# Reading an antibody interface on antibiotic biosynthesis monooxygenase

The starting design is an antibody Fv set against antibiotic biosynthesis monooxygenase from Alphaproteobacteria. Every structure and binding outcome here is a computed prediction, with no measurement behind it.

Target sequence: MTAIGIIATLRVQPGKEEAFEGVFAELAAAVNANEAGNSFYKLFRTEAAGVYKVMECYDNEAAVEAHRASEHFRSLGAKLGPCLAGAPEIEKLTGA

Starting design: VH: EVQLVQSGAEVKKPGSSVKVSCKASGYTFIDSVISWVRQAPGQGLEWMGEIWILFGTTYYAQKFQGRVTITADESTSTAYMELSSLRSEDTAVYYCARAGIGEQYVDYWGQGTLVTVSS VL: NFMLTQPHSVSESPGKTVTISCTRSSGSKRSKDLQWYQQRPGSAPTTVIYRGSNRFSGVPDRFSGSIDSSSNSASLTISGLKTEDEADYYCQSFDSILSVHVFGGGTKLTVL

Predicted structure:
């Protein structure tokens, strides 16, 4: 079974970092509690102000689709969107 | 089979607005990003903006900021692009194009809508 | 922000191989975020290559894409050229700073 890695780069509007981190913490907690196919889901600050990385690891493609279809991702994602300064940059990786 | 079907060609006067529709089928609409790309006669492709349906957020190319509005209606699986204050250089074929959320590339294109701006 | 530069035109005989380049003018390397589209005259574009080297569904394996991160460039290679390959080809990448998609100026391929 081939694992799927995702690295997302999120650029947050100046002054919205605290709100963004709070909503993301709720999302990460929901993923960790409810998504058996996810093994890693965390937010990282970068050295560039307002620029974050999300690192994700899933058992397979079906687990990725379950994440995207989940109620918690859809509802909390809708709260994250207004915090962003631009569209997320997504890098999808195949496990070695 | 993913399909994007756009509204028909339009002829507009300078200073007016145009609203082009893009009806999606064959996939779950909320799981997509709809981009709008235009092509003036004899010219290349030019990205105008996009809407992330799930988030309800839009992003626009700087050139079109203030003149373009992209919206979506989830109940009809339809995206819209409205361009205001039309000029003759806005004469182009306007395409909608889809990307899956989290995919960052366009995979399917609409057939295009010719908008002609003439006096 | 950056620009994507393509040759204006290329031509080659049926059965031969052609390579179309796409060079990023500046900025960070996004080696995997580059797409290629084909547009035949009078038609909408279609997706040929995504994420540098992946063929879109239904694209013949004589089409291939590659990325050279050291020179900030990408290539579309078409081997065994057929007359039906005569089209305009566009590269596209994402500018993560401005959150916009950038297209190259396009390359007209003529199959003689």
């Amino acid at each position: 079974m081939t694992a799927i890695g995702i690295i997302a780069t999120l650029r947050v509007q100046p002054g919205k970092e605290e709100a963004f981190e709070g909503v993301f913490a709720e999302l990460a907690a929901a993923v960790n509690a409810n998504e058996a196919g996810n093994s890693f889901y965390k937010l990282f600050r970068t050295e560039a102000a307002g620029v974050y990385k999300v690192m994700e690891c899933y058992d397979n493609e079906a687990a990725v689709e379950a994440h995207r279809a989940s109620e918690h991702f859809r509802s909390l994602g809708a709260k994250l969107g207004p915090c962003l300064a631009g569209a997320p940059e997504i890098e999808k990786l195949t496990g070695a | 089979e993913v399909q994007l079907v756009q509204s028909g060609a339009e002829v507009k006067k300078p200073g007016s607005s145009v609203k082009v529709s893009c009806k999606a089928s064959g996939y779950t609409f909320i799981d997509s990003v709809i981009s709008w790309v235009r092509q003036a006669p004899g010219q290349g492709l030019e990205w105008m903006g996009e809407i992330w349906i799930l988030f309800g957020t839009t992003y626009y190319a700087q050139k079109f900021q203030g003149r373009v509005t992209i919206t979506a209606d989830e109940s009809t699986s339809t995206a819209y692009m409205e361009l205001s204050s039309l000029r003759s250089e806005d004469t182009a074929v306007y395409y909608c194009a889809r990307a899956g959320i989290g995919e960052q590339y366009v995979d399917y294109w609409g057939q295009g809508t010719l908008v002609t701006v003439s006096s | 922000n950056f620009m994507l530069t393509q040759p204006h035109s290329v031509s080659e005989s049926p059965g031969k191989t052609v390579t179309i380049s796409c060079t990023r003018s500046s900025g960070s390397k996004r080696s995997k975020d580059l797409q290629w589209y084909q547009q035949r005259p009078g038609s909408a574009p279609t997706t040929v290559i995504y994420r540098g080297s992946n063929r879109f569904s239904g694209v013949p394996d004589r089409f291939s894409g590659s990325i050279d991160s050291s020179s900030n460039s990408a290539s579309l290679t078409i081997s065994g050229l057929k007359t039906e390959d005569e089209a305009d080809y566009y590269c596209q990448s994402f500018d993560s700073i401005l959150s916009v998609h950038v297209f190259g100026g396009g390359t007209k391929l003529t199959v003689l």

HC and LC mark the antibody's heavy and light chains, each numbered sequentially. Residues with neither label belong to the target.

CDR-H2 lies across a helix and the following loop: HC L54 meets F73 and R74, HC F55 meets G77, HC T57 meets G81, HC Y59 covers G86 and A87, and HC W52 rests on P88. In CDR-H3, HC E103 forms salt bridges with R68 and K92. HC D31 pairs with R74, and LC R30 with E89.

Each design is made from, and compared with, the reference, meaning the best design so far.

## The loop at A87 and the neighbouring surface

What does E to L at HC position 50 do?

Prediction: Binding is much weaker, and the starting design remains the reference. HC E50 only grazes A87, yet with leucine the antibody cannot be placed reliably on the target. So faint a contact does not explain so large a loss.

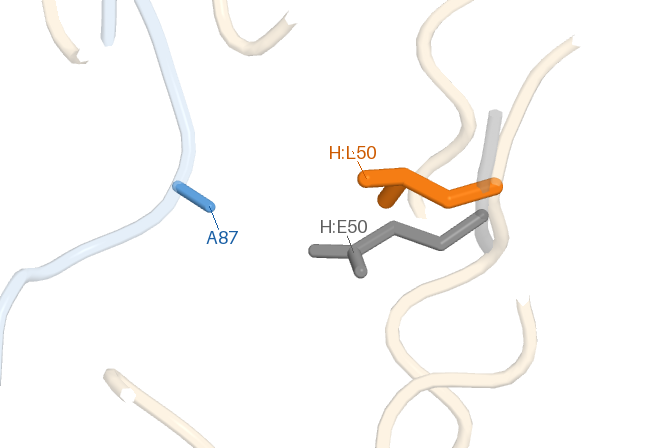
E to L at HC position 50 is shown beside A87, with the old side chain gray, the new one orange and the target blue. Here and below, any dashes link polar atoms that lie close in one sampled model; the text counts only contacts that most of the models share.

What follows from G to L at HC position 102?

Prediction: Affinity rises sharply, and this design becomes the reference. Glycine hardly reaches R68 and I90, whereas leucine packs against I6 and R68. HC F55 also gains L84 and P88, and HC Y59 hydrogen-bonds to the A87 backbone. The added nonpolar packing appears to outweigh the loss of the salt bridges from HC D31 to R74 and HC E103 to K92, and of the HC I101 backbone hydrogen bond to R68.

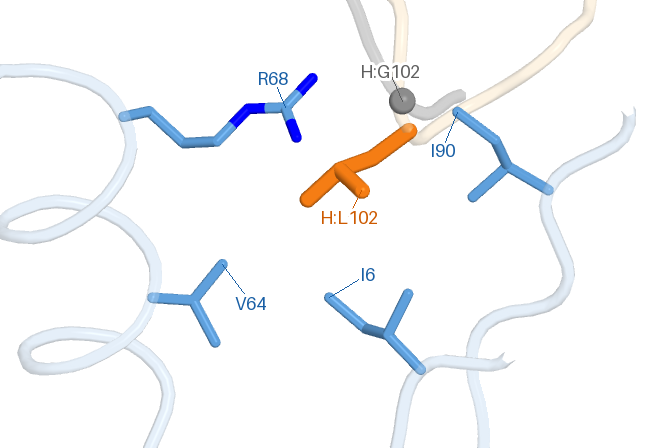
G to L at HC position 102 is shown with I6, V64, R68 and I90.

How does S to W at LC position 99 fare?

Prediction: Affinity falls steeply, so serine stays. LC S99 hydrogen-bonds to the A87 backbone, while the tryptophan design has no dependable binding geometry. A bulky ring probably cannot fit where a small hydroxyl approaches the target's main chain.

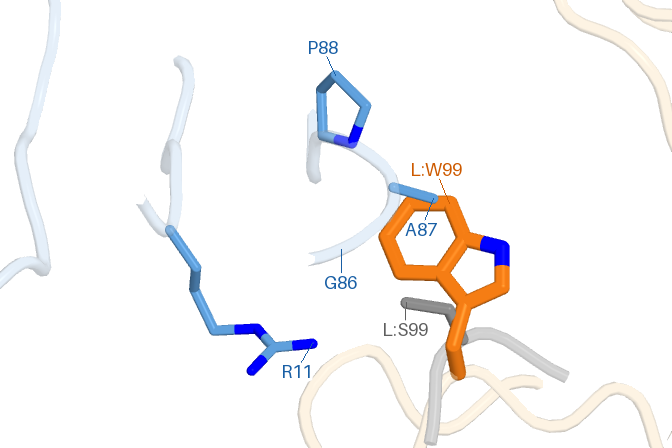
S to W at LC position 99 is laid onto the earlier design's pose, beside R11, G86, A87 and P88.

What happens with D to G at HC position 31, Y to W at HC position 59 and S to G at LC position 99?

Prediction: Binding is far weaker, and none is kept. HC G31 brushes R68 as aspartate does. HC W59 spreads over L84 through A87 but lacks tyrosine's hydrogen bonds to the G86 and A87 backbone, and LC G99 also gives up its bond to A87. Broader packing may be a poor exchange for these bonds, although no single mutation can be blamed.

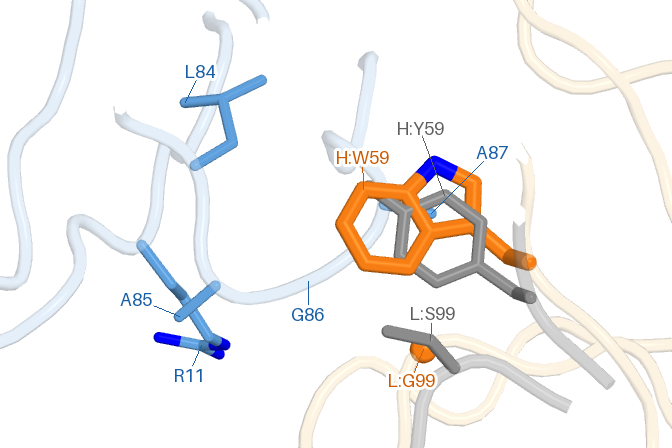
Y to W at HC position 59 and S to G at LC position 99 appear with R11, L84, A85, G86 and A87.

## The charged rim

What is the effect of D to E at HC position 31?

Prediction: Affinity falls, and the reference stands. The longer side chain turns a glancing contact with R68 into packing, but brings its negative charge near E65. HC E103 regains K92 while approaching another acid, E61. Repulsion between like charges plausibly outweighs the gains.

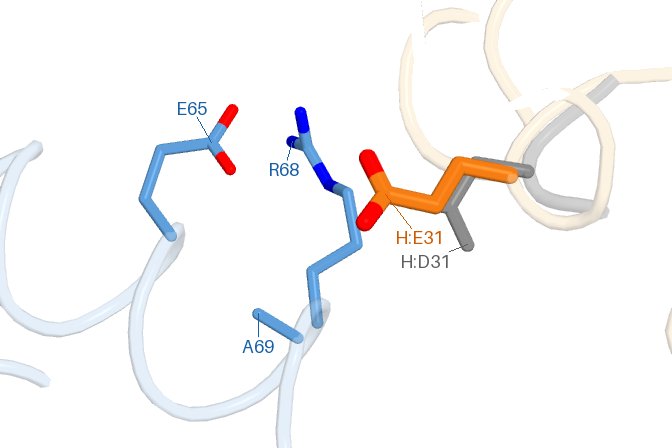
D to E at HC position 31 is drawn with E65, R68 and A69.

What about S to R at LC position 96?

Prediction: Binding is weaker, so serine is retained. Both residues lie against E89, and arginine forms no salt bridge despite its opposite charge. The contacts leave the loss unexplained.

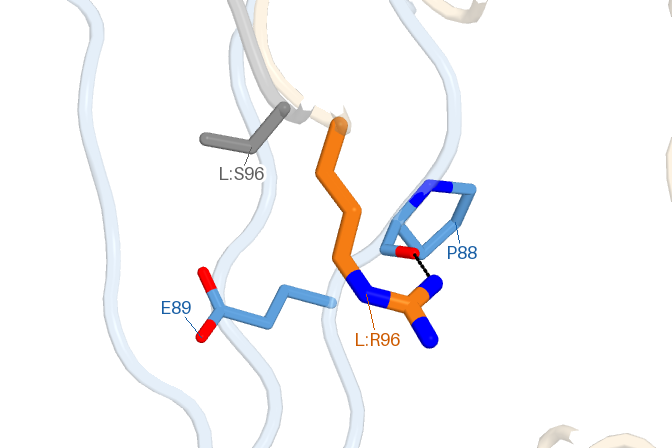
S to R at LC position 96 appears beside P88 and E89.

## CDR-H2 and the surrounding loops

How does L to P at HC position 54 affect binding?

Prediction: Affinity drops, and leucine stays. It covers F73, R74 and G77, whereas proline just skims R74. Next door, HC F55 picks up F73 but loses G81, L84 and P88. Proline's short reach and constrained backbone likely alter how the loop sits on the helix.

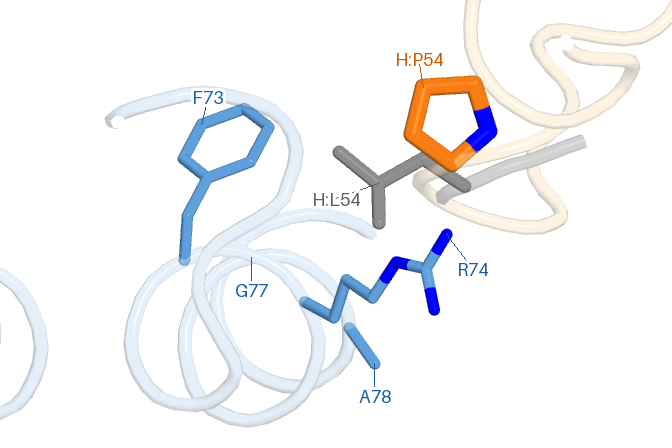
L to P at HC position 54 is shown with F73, R74, G77 and A78.

What comes of F to T at HC position 55?

Prediction: Binding is much weaker, and the mutation is dropped. Phenylalanine lies across G77, L80, G81, L84 and P88; with threonine, the complex is too uncertain to assign contacts. Glycines in a helix leave room for a flat ring, and a small polar side chain presumably cannot fill that space.

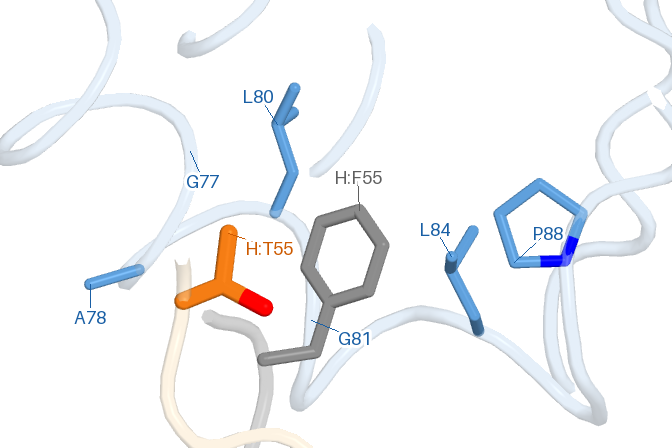
F to T at HC position 55 appears with G77, A78, L80, G81, L84 and P88.

What results from I to Y at HC position 30, L to W at HC position 54 and F to N at LC position 94?

Prediction: Affinity is about the same, so the reference is unchanged. HC Y30 keeps the packing on R74 and adds a hydrogen bond to the R68 backbone. HC W54 retains F73 and G77, loses R74 and bonds to the F73 backbone. LC N94 gives up faint contacts with A87 and E89. The mutations may each be neutral, or their effects may cancel.

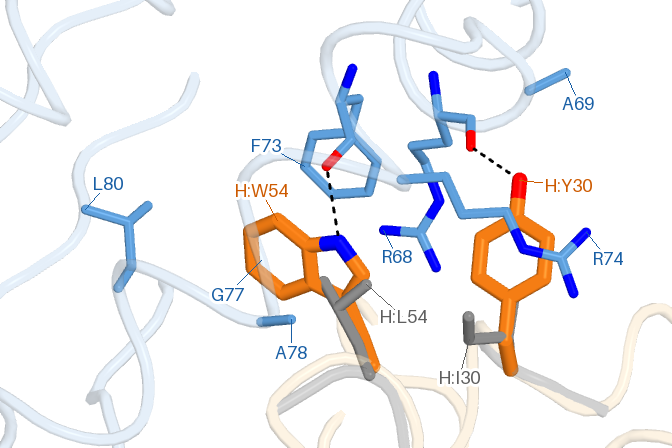
L to W at HC position 54 and I to Y at HC position 30 are drawn with R68, A69, F73, R74, G77, A78 and L80.

What does W to L at HC position 52 do?

Prediction: Affinity falls sharply, and tryptophan remains. Both side chains touch A87 and P88, but only tryptophan reaches I90. Its broad ring seems necessary to span loop and strand, and a new hydrogen bond from HC Q104 to the P88 backbone does not compensate.

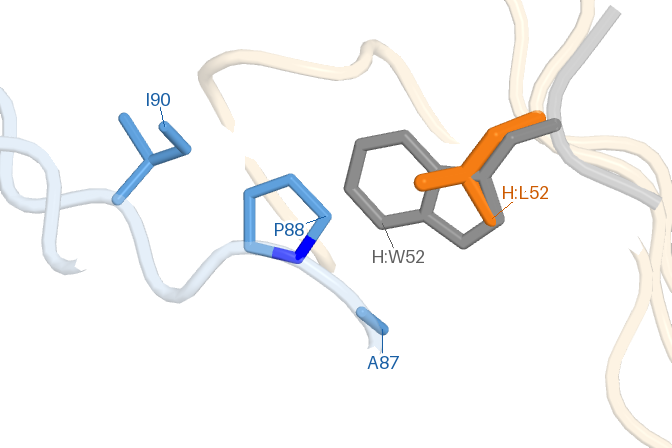
W to L at HC position 52 is shown against A87, P88 and I90.

How do D to W at HC position 31, S to M at LC position 96 and S to Y at LC position 99 fare together?

Prediction: Binding is far weaker, and all are discarded. In the reference, these residues respectively graze R68, rest on E89 and bond to the A87 backbone. Their larger replacements yield no trustworthy complex. Crowding at LC position 99 would agree with the earlier tryptophan result, but the cause is not isolated.

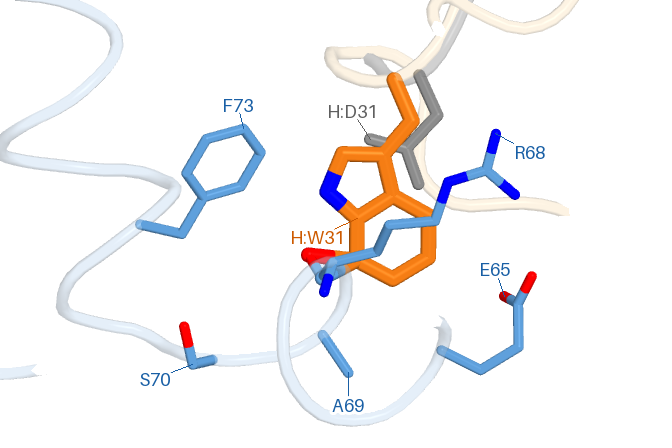
D to W at HC position 31 appears with E65, R68, A69, S70 and F73.

## CDR-H3 and the light-chain loops

What follows from G to D at HC position 100?

Prediction: Binding is much stronger, making this the new reference. Glycine has no lasting target contact, while aspartate forms a salt bridge with R68. HC E103 also recovers its bridge to K92. The gain likely comes from matching both basic residues with acids on either side of HC L102.

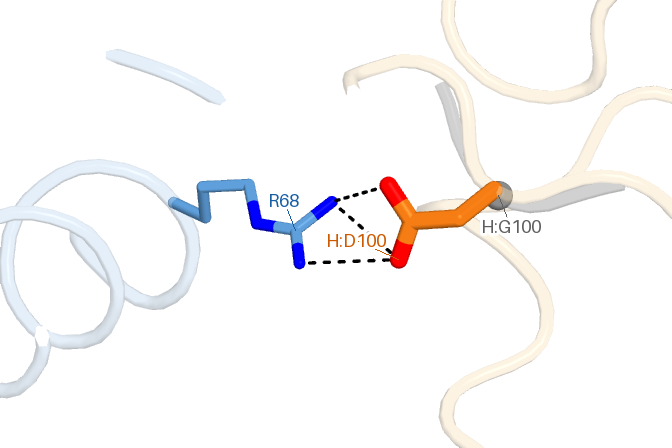
G to D at HC position 100 is shown beside R68.

What happens with I to M at HC position 101, K to I at LC position 29 and F to K at LC position 94?

Prediction: Affinity rises, and all three mutations enter the reference. HC M101 packs against F73, where isoleucine only brushes I90. LC position 29 makes no steady contact either way, and LC K94 trades a light touch on A87 for light touches on P88 and E89. HC L102 gains I90, and the LC I97 backbone bonds to R11. Flexible methionine suits an aromatic neighbour, but the credit belongs to the set.

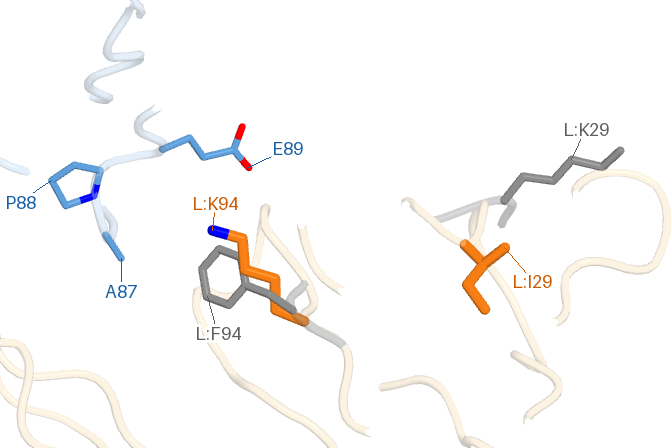
F to K at LC position 94 and K to I at LC position 29 appear with A87, P88 and E89.

What is the effect of R to N at LC position 30?

Prediction: Binding is essentially unchanged, and the reference keeps arginine. Asparagine loses the salt bridge to E89 and finds no stable partner, while HC Q104 gains packing on I90. Either the bridge contributes little or the new packing offsets its loss.

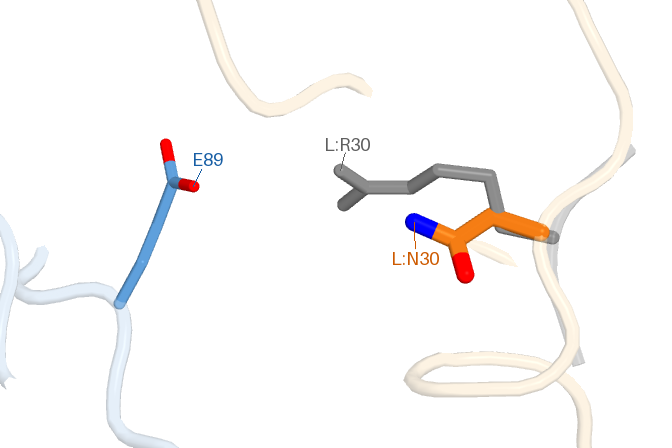
R to N at LC position 30 is drawn with E89.

And R to G at LC position 30?

Prediction: Affinity again holds level, leaving the reference in place. The bridge to E89 disappears, this time with no gain elsewhere. Together, these designs suggest that it adds little, perhaps because water solvates the separated charges about as well.

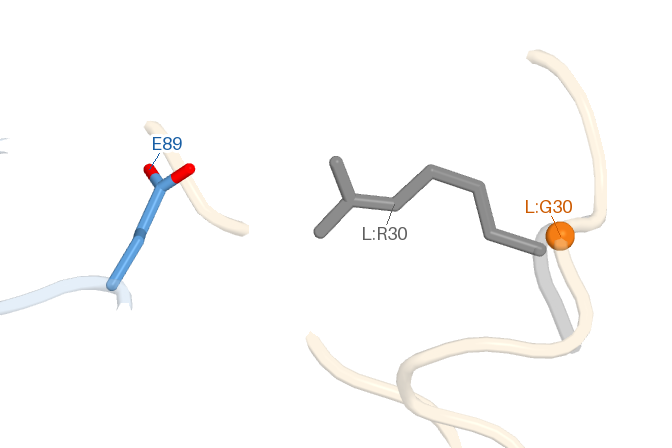
R to G at LC position 30 is shown near E89.

## The heavy-chain loops along the helices

How does D to N at HC position 100 fare?

Prediction: Binding is weaker, so aspartate stays. Asparagine is similar in size but neutral, and the salt bridge to R68 fades to a marginal contact. HC M101 loses F73, and HC D31 moves off both R68 and E65. New contacts from HC L102 to K92 and LC K94 to E89 do not make up the difference. The comparison points to the charge as important here.

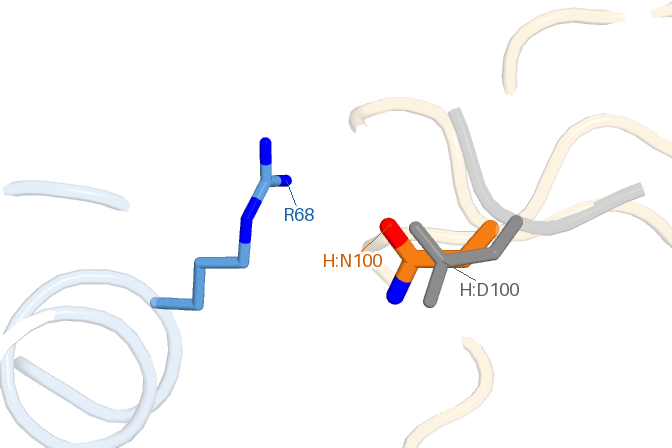
D to N at HC position 100 appears beside R68.

What comes of F to Y at HC position 55?

Prediction: There is no clear change in affinity, and phenylalanine is retained. Tyrosine covers the same G77, L80, G81, L84 and P88, while HC L54 adds A78 and HC Q104 adds I90. Set beside the threonine result, this suggests that the ring matters and the extra hydroxyl is tolerated.

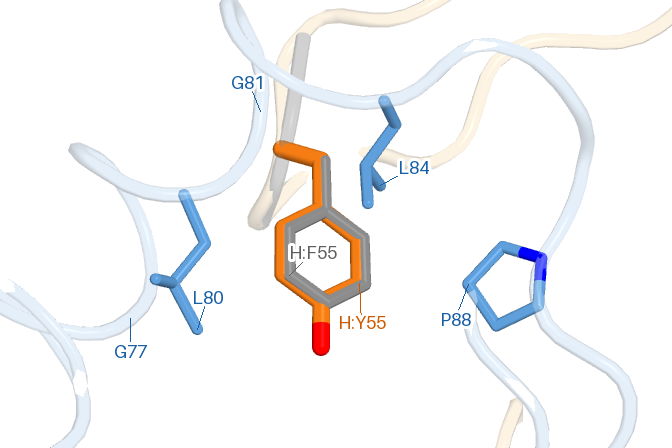
F to Y at HC position 55 is shown with G77, L80, G81, L84 and P88.

What results from I to W at HC position 30, W to L at HC position 52 and Q to S at HC position 104?

Prediction: Affinity falls a long way, and none is carried forward. HC W30 extends its position's packing from R74 to R68, A69 and F73, and HC E74 pairs with the target's R74. However, HC L52 and HC L102 lose I90, and HC M101 loses F73. HC S104 grazes only I90, where glutamine also grazes P88. Leucine at HC position 52 is costly alone and probably contributes, while the other mutations' effects remain unresolved.

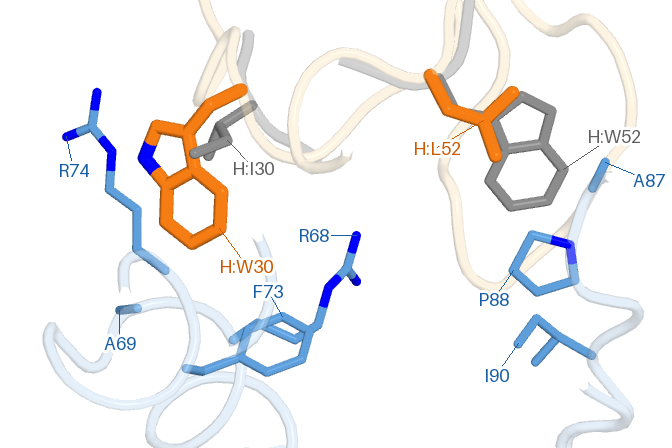
I to W at HC position 30 and W to L at HC position 52 appear with R68, A69, F73, R74, A87, P88 and I90.

## The whole interface

The best design carries G to D at HC position 100, I to M at HC position 101, G to L at HC position 102, K to I at LC position 29 and F to K at LC position 94. Its predicted binding is much stronger than the starting design's, and its interface is modelled with confidence.

Final design: VH: EVQLVQSGAEVKKPGSSVKVSCKASGYTFIDSVISWVRQAPGQGLEWMGEIWILFGTTYYAQKFQGRVTITADESTSTAYMELSSLRSEDTAVYYCARADMLEQYVDYWGQGTLVTVSS VL: NFMLTQPHSVSESPGKTVTISCTRSSGSIRSKDLQWYQQRPGSAPTTVIYRGSNRFSGVPDRFSGSIDSSSNSASLTISGLKTEDEADYYCQSKDSILSVHVFGGGTKLTVL

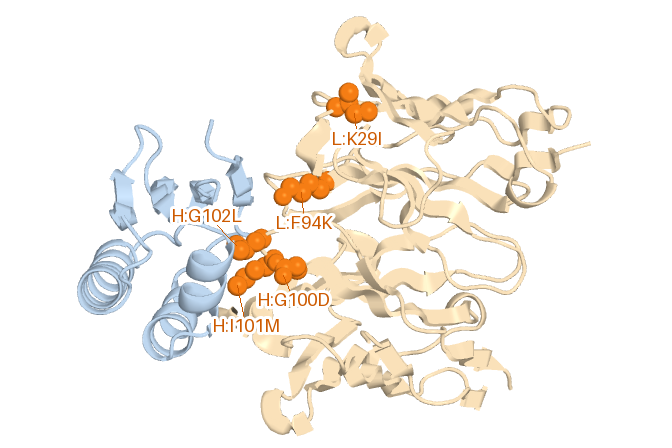
The final complex shows the target in pale blue and the antibody in pale orange, with side chains that differ from the start as orange spheres.

The predictions favor a nonpolar core flanked by well-placed polar groups. In CDR-H2, that means tryptophan at HC position 52 reaching I90, phenylalanine or tyrosine at HC position 55 over G77 and G81, and a sizeable hydrophobic residue at HC position 54 against F73. In CDR-H3, they favor leucine at HC position 102 against I6 and R68, and aspartate at HC position 100 paired with R68. Methionine at HC position 101 fits this picture, though it is supported only alongside its light-chain companions.

At the G86 and A87 backbone, the predictions favor keeping the hydrogen bonds of LC S99 and, less certainly, HC Y59. The salt bridge from LC R30 appears dispensable. Mutations to avoid on this evidence are those that shrink the aromatic residues at HC positions 52 and 55, put proline at HC position 54, add bulk at LC position 99, place arginine at LC position 96, or lengthen the acid at HC position 31 toward E65.